User: The target is the Brix domain-containing ribosomal biogenesis protein from Methanospirillum.

Target sequence: MTLVTTSRRSTTESRGVAKDLAFALGARYVARGKRGIREFLDTESSFFIISYDEKGLMLRWYYNGSPELERKITTYECRTREGVLTRGIITSDKGLYERLNPLFPVFIQDDEIPVLIIDGPQRRQSFLKLGKTD

Starting binder: MRFTDGMELVDEFEVDEYNVSVYENANGNFFAFAKRKDDTSESEDRHLKFYGKDRARVRRKMHRKLSN

The predicted pose of the binder on its target:
Amino acid sequence: MTLVTTSRRSTTESRGVAKDLAFALGARYVARGKRGIREFLDTESSFFIISYDEKGLMLRWYYNGSPELERKITTYECRTREGVLTRGIITSDKGLYERLNPLFPVFIQDDEIPVLIIDGPQRRQSFLKLGKTD
Amino acid sequence: MRFTDGMELVDEFEVDEYNVSVYENANGNFFAFAKRKDDTSESEDRHLKFYGKDRARVRRKMHRKLSN
């Protein structure tokens, strides 16, 4: 089971992204509380952290005790979805796709810029522009 | 529950060593799944998974991307 959480000092944005990501991936959102990253590394084989830190809004994925993916979220836009829910996430970021596709419902599409599209509950649809990382 | 629940299978074809299935959701968008013919894995997440808004373009992309 994969968990999605936030940094300890979460924001409305980071919690929103984390909850919608968990919903779209079939993962479980958990509130961070005071827990350190070591608690998650010691107990969870797979987890995401959506953090707002000195690098800005970040998406990180840890798998089997090591960091496997890191992306800066340069733009976050939440819209009202006008159609039916799309399960999973849609991305144009090839590296993100290659890392996550073996374990999660991730779909690759062509786009001029790296984006991540997440359908959340209650007609939320999030559009994230991703920055250079790794 | 499978990812394709609530979608309609609208195309099936082969490209070299891949079997390709294309589903359409209620929005009219297309989701293609490519599995190697020799892959006996039960992991559905190991399919190559593609998204597009145009059925013909998805089919052409599959032929282009999967052909040797």
């Amino acid at each position: 089971m994969t968990l999605v959480t936030t940094s300890r000092r979460s924001t409305t944005e980071s919690r929103g992204v984390a909850k919608d990501l968990a919903f779209a991936l079939g993962a479980r959102y958990v509130a961070r509380g005071k827990r350190g990253i070591r608690e998650f590394l010691d107990t969870e084989s797979s987890f995401f952290i959506i953090s707002y830190d000195e690098k800005g809004l970040m998406l990180r994925w840890y798998y089997n005790g090591s960091p496997e993916l890191e992306r800066k979220i340069t733009t976050y836009e939440c819209r009202t979805r006008e159609g039916v829910l799309t399960r999973g996430i849609i991305t144009s970021d090839k590296g993100l796709y290659e890392r996550l596709n073996p374990l999660f419902p991730v779909f690759i599409q062509d786009d001029e810029i790296p984006v991540l599209i997440i359908d959340g509950p209650q007609r939320r649809q999030s559009f994230l522009k991703l920055g250079k990382t790794d | 529950m499978r990812f394709t629940d609530g979608m309609e299978l609208v195309d099936e074809f082969e490209v070299d060593e891949y079997n390709v299935s294309v589903y359409e959701n209620a929005n009219g968008n297309f989701f293609a799944f490519a599995k190697r013919k020799d892959d006996t894995s039960e992991s559905e997440d190991r399919h190559l998974k593609f998204y597009g808004k145009d059925r013909a373009r998805v089919r052409r992309k599959m032929h282009r991307k999967l052909s040797n």

Advisor: The structures and outcomes here all come from prediction, not from measurement.

User: How does the binder edit R2W fare?

Advisor: R2W makes little difference to the calculation, so the starting design remains the incumbent. The starting binder has no reliable placement on the target. In the mutant, loop residue W2 rests against the target's R87, but that contact brings no clear advantage.

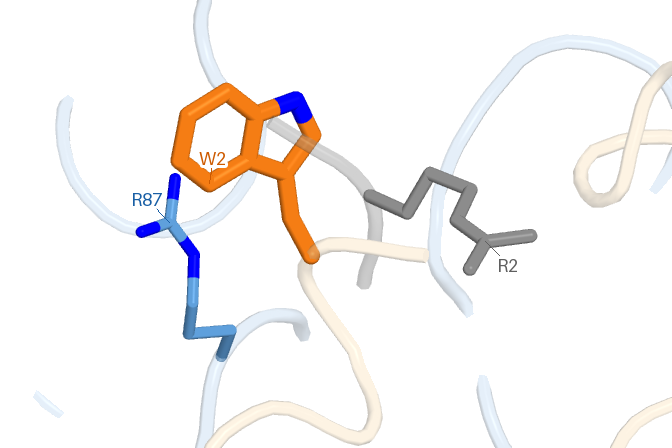
R2W is shown with target R87, with the old side chain in gray, the new one in orange and the target's residues in blue. In every panel, a dashed line is a polar contact in that particular model; the text counts only contacts that most of the models share.

User: What about N27Y?

Advisor: This mutant underperforms in silico. An aromatic ring replaces a small amide in a binder loop, but neither version docks convincingly, so contacts cannot explain the loss.

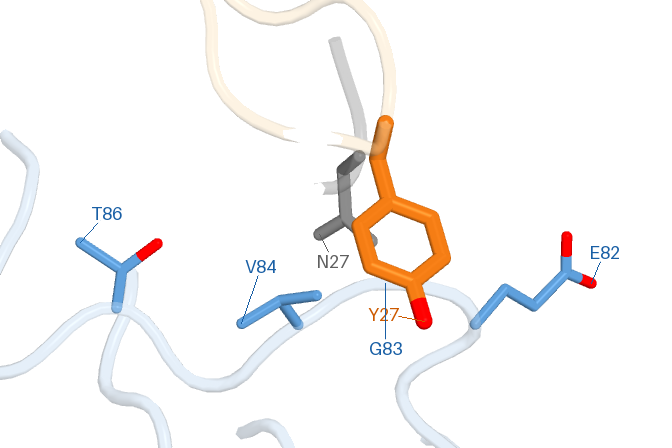
N27Y is shown with target E82, G83, V84 and T86.

User: And K49H?

Advisor: The calculation disfavors it. The binder's fourth strand trades a long, positive side chain for a shorter, mostly neutral ring, and the placement is uncertain with either.

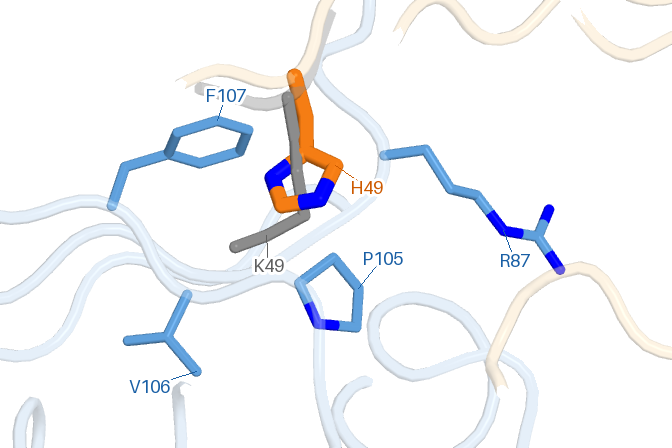
K49H is shown with target R87, P105, V106 and F107, with the old binder laid onto the new pose.

User: What does S43L do?

Advisor: It is expected to reduce affinity. A small polar residue in a binder loop becomes hydrophobic, with no dependable model of the contacts before or after.

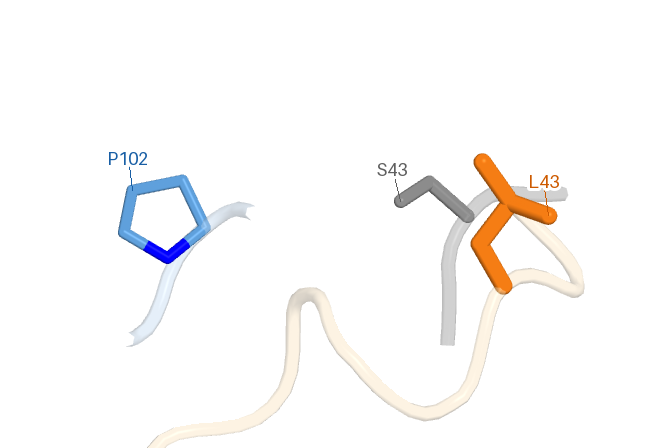
S43L is shown with target P102.

User: How about F3H, N25Y and D45E together?

Advisor: The combination underperforms in silico. F3H and D45E lie in loops, and N25Y in the second strand. The binding geometry stays unresolved, and no single edit can be blamed.

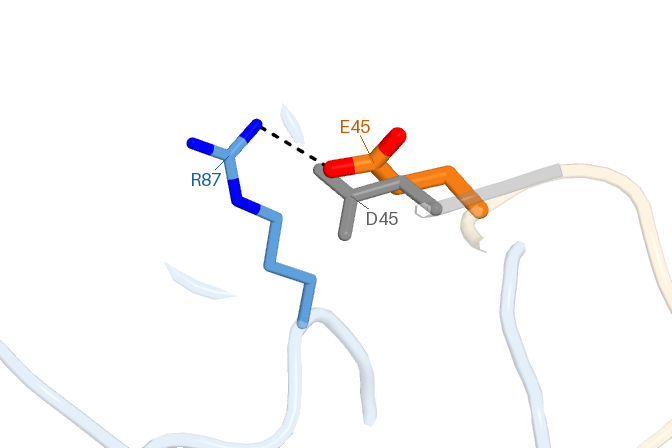
D45E is shown with target R87, with the old binder laid onto the new pose.

User: What happens with N27M?

Advisor: N27M is disfavored by the calculation. Like tyrosine, methionine is larger and less polar than asparagine, which may not suit this loop, though there is no trustworthy complex to support that inference.

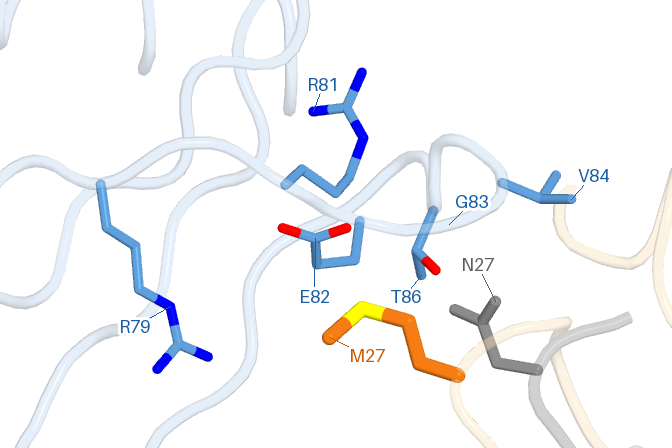
N27M is shown with target residues including E82, G83, V84 and T86.

User: And R46V?

Advisor: It outperforms the starting design in silico and becomes the incumbent. The binder now has a credible placement, though its loop residue V46 only grazes the target's N101. So faint a contact hardly explains the gain, and removing a long, charged side chain may matter more.

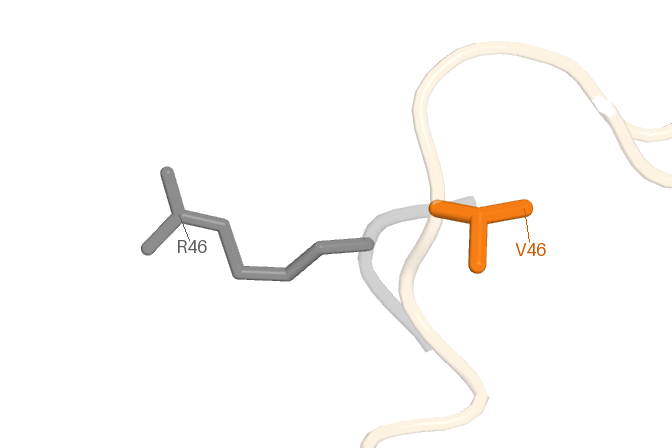
R46V is shown with the old binder laid onto the new pose and no target residue close enough to draw.

User: With V46 in place, what does F3L do?

Advisor: F3L is expected to enhance affinity greatly, and it is carried forward. In the incumbent, loop residue F3 lies against the target's R87, P105 and F107, and its backbone hydrogen-bonds to R87. Leucine keeps those packing partners without the hydrogen bond.

Elsewhere, binder N25 takes over from N27 against target V84. Binder K49 settles against target P105 and V106 while losing a hydrogen bond to the backbone of N101, and binder D45 leaves target P102. The smaller leucine plausibly fits its hydrophobic patch better, letting the rest of the interface adjust.

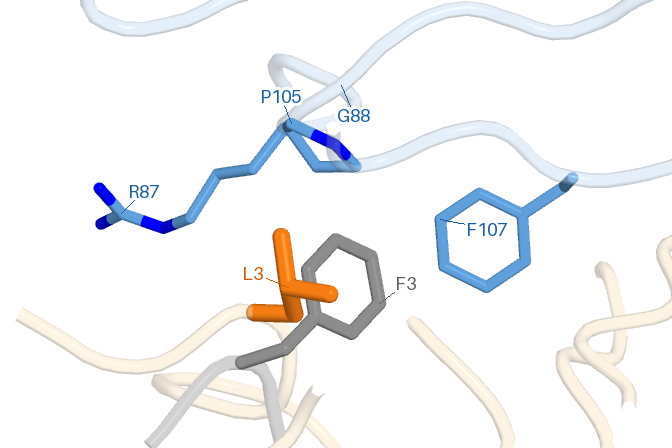
F3L is shown with target R87, G88, P105 and F107.

User: What comes of adding N27D, F50Y and K61M?

Advisor: The calculation favors this mutant, and all three edits join the incumbent. D27 keeps asparagine's contact with target G83 and its hydrogen bond to the V84 backbone, and it adds packing against V84. On the fourth strand, Y50 stays against target I108 and D110, loses Q109, and gains a hydrogen bond to D110, as its added hydroxyl allows. In the helix, M61 gives up lysine's salt bridge and only brushes D110. The backbone of binder V46 also gains a hydrogen bond to target N101.

The new contacts may outweigh the lost salt bridge, but the credit cannot be divided among the edits.

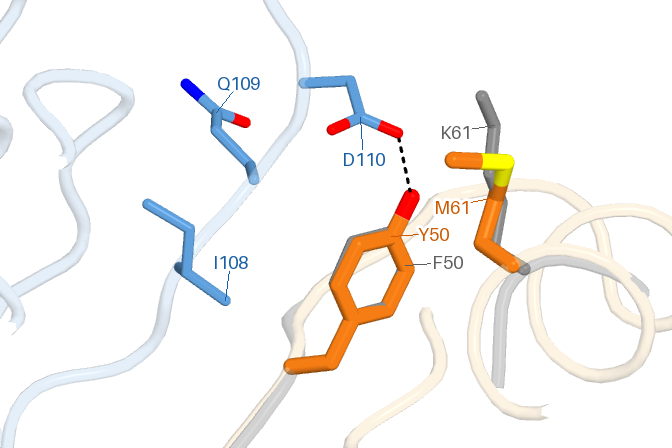
F50Y and K61M are shown with target I108, Q109 and D110.

User: How do L3Y, K49R and M61R fare together?

Advisor: They underperform by a wide margin in silico. Y3 retains target R87 but loses leucine's packing against P105 and F107. R49 also leaves P105, while adding a hydrogen bond to the target's N101 backbone, and the backbones of binder V46 and H47 lose their bonds to N101. R61 forms a salt bridge with target D110, which does not rescue the mutant. This result alone cannot identify the harmful edit.

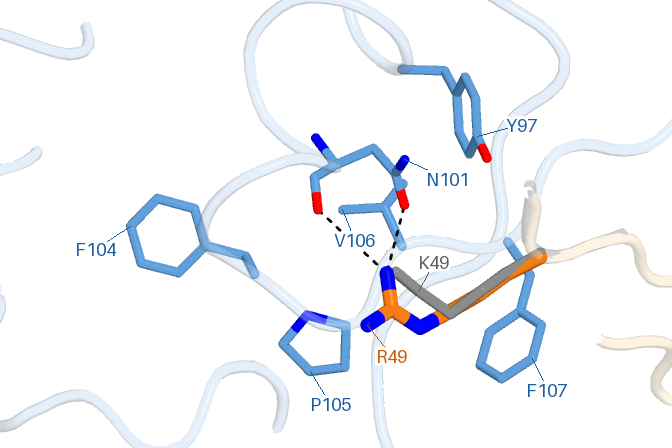
K49R is shown with target Y97, N101, F104, P105, V106 and F107.

User: What about K49R alone?

Advisor: Predicted affinity is about unchanged, and the incumbent keeps K49. Like lysine, arginine hydrogen-bonds to target Y97 and N101, lies against V106 and F107, and pairs backbone to backbone with I108. It adds hydrogen bonds to the N101 and F104 backbones but loses the P105 contact, and binder V46 loses its bond to N101. Either long, positive side chain seems to suit this site.

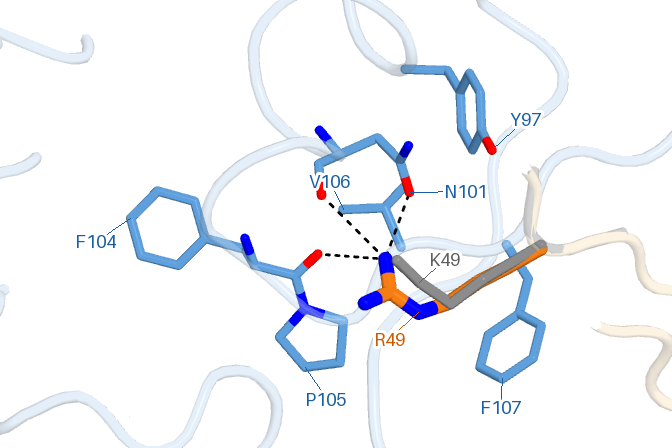
K49R is shown with target residues including N101, F104 and P105.

User: And D5W, K49W and R57H?

Advisor: The calculation strongly disfavors this mutant. In the incumbent, loop residue D5 skims target R87, K49 sits at the heart of the interface, and helix residue R57 forms a salt bridge with target D110. With the edits, the binder can no longer be placed reliably. Bulk at position 49 or lost charge at 57 could be responsible, but none of the three edits is isolated.

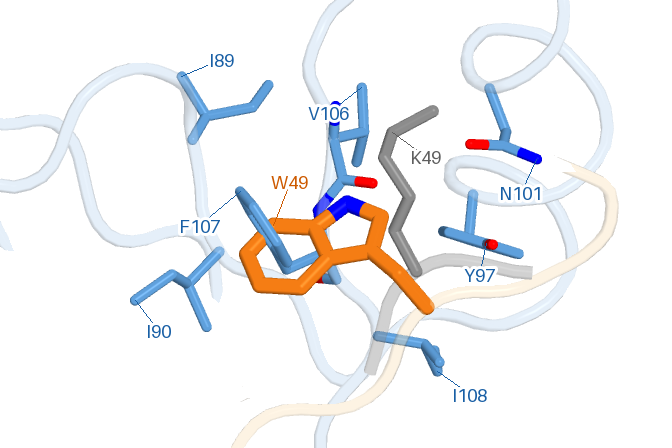
K49W is shown with target residues including Y97, N101, V106 and I108, with the mutant laid onto the earlier design's pose.

User: What happens with L3Y, K49R and M61E?

Advisor: This set is expected to reduce affinity sharply. Y3 keeps target R87 and P105 but loses F107, and R49 trades contacts as it does alone. Where methionine was neutral, E61 brings a negative charge near target D110, a likely repulsion. Binder V46 and H47 again lose their backbone hydrogen bonds to target N101. Since the drop is large with either charge at position 61, suspicion falls on L3Y.

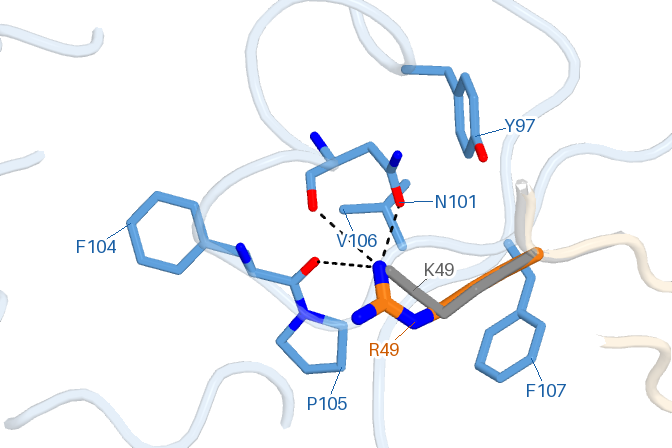
K49R is shown with target residues including Y97, N101, F104 and F107.

User: How does L3Y do by itself?

Advisor: It underperforms heavily in silico, so it could account for much of the loss in both triple mutants containing it. Here Y3 touches target P105 and F107 but loses R87. Binder V46 also loses its bond to target N101, though that happens without penalty in K49R. With phenylalanine and tyrosine both far behind leucine, the likely lesson is that an aromatic ring fits this patch poorly.

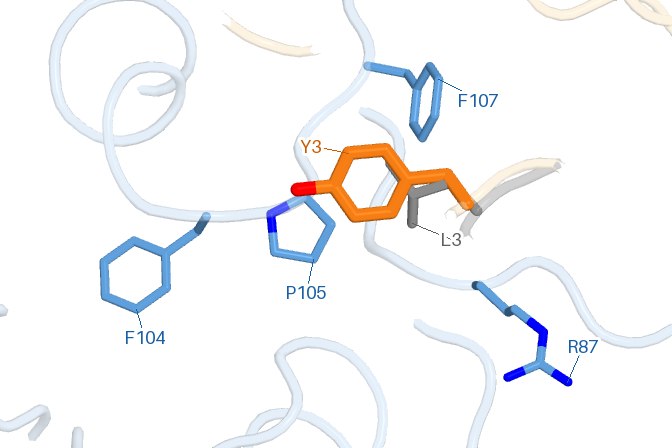
L3Y is shown with target R87, F104, P105 and F107.

User: What about A26R?

Advisor: It comes out roughly level in silico, and the incumbent stands. Alanine in this binder loop scarcely reaches target V84, whereas arginine rests against it, without evident benefit.

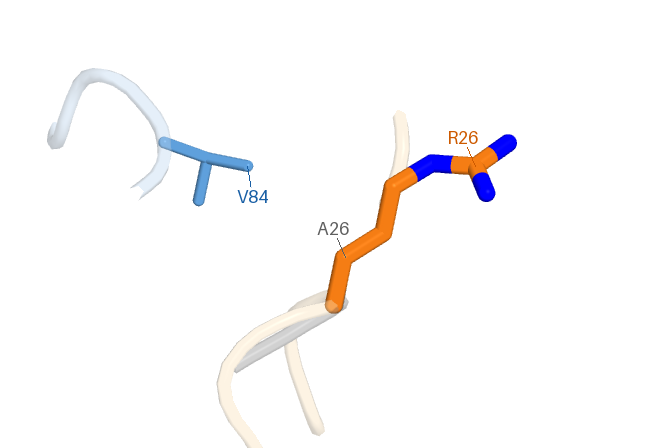
A26R is shown with target V84.

User: And N25P?

Advisor: N25P is strongly disfavored by the calculation. Proline contacts target V84 as asparagine does, but binder D27 loses its packing against G83 and V84, and binder L3 loses target F107. Proline restricts the backbone and lacks an amide hydrogen, so it may distort the second strand and shift nearby contacts.

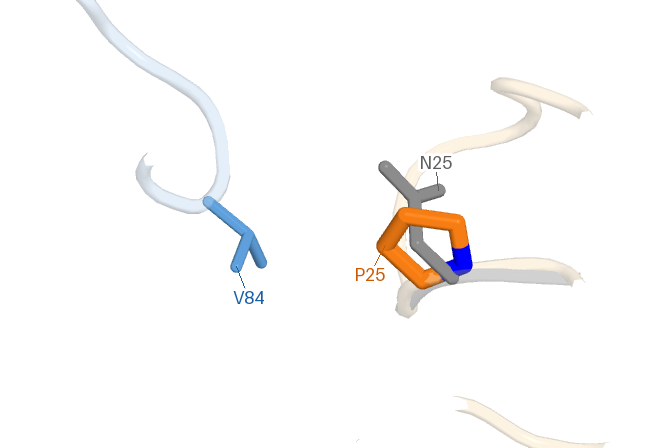
N25P is shown with target V84.

User: Which design is best overall?

Advisor: It is the incumbent carrying F3L, N27D, R46V, F50Y and K61M, which far outperforms the start in silico and has a confidently predicted interface.

Final binder: MRLTDGMELVDEFEVDEYNVSVYENADGNFFAFAKRKDDTSESEDVHLKYYGKDRARVRRMMHRKLSN

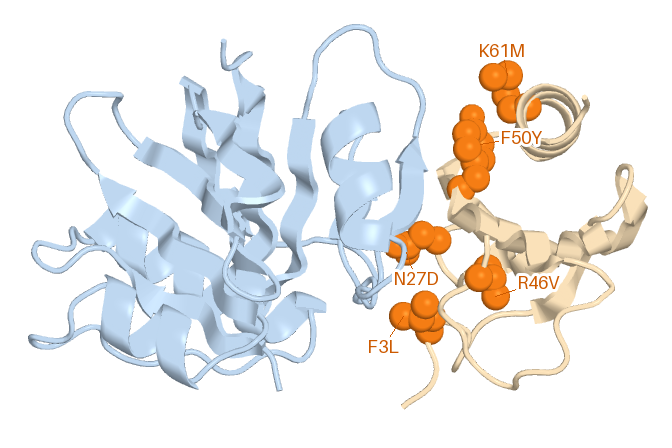
The whole final complex is shown with the target in pale blue, the binder in pale orange and the side chains that differ from the start as orange spheres.

User: What does this target want from a binder?

Advisor: The predictions favor a binder strand that pairs with the target's backbone at I108, here through K49 and Y51. Position 49 suits lysine or arginine, long enough to lie along target V106 and F107 and hydrogen-bond to N101. Around it, binder L48 covers target Y97, binder Y51 meets target I90 and Q109, and binder F31 and F33 contact target F107. At binder position 3, leucine is strongly preferred against target R87, P105 and F107.

Target D110 is met by salt bridges from binder R57 and K65 and a hydrogen bond from Y50, while binder N25 and D27 hold the target loop at V84. Y50, D27 and M61 are supported only as a group. Valine is favored over arginine at binder position 46.

The predictions argue against phenylalanine or tyrosine at binder position 3 and proline at 25. On weaker evidence, they also discourage rings at 49, large hydrophobic side chains at 27 or 43, and negative charge beside target D110.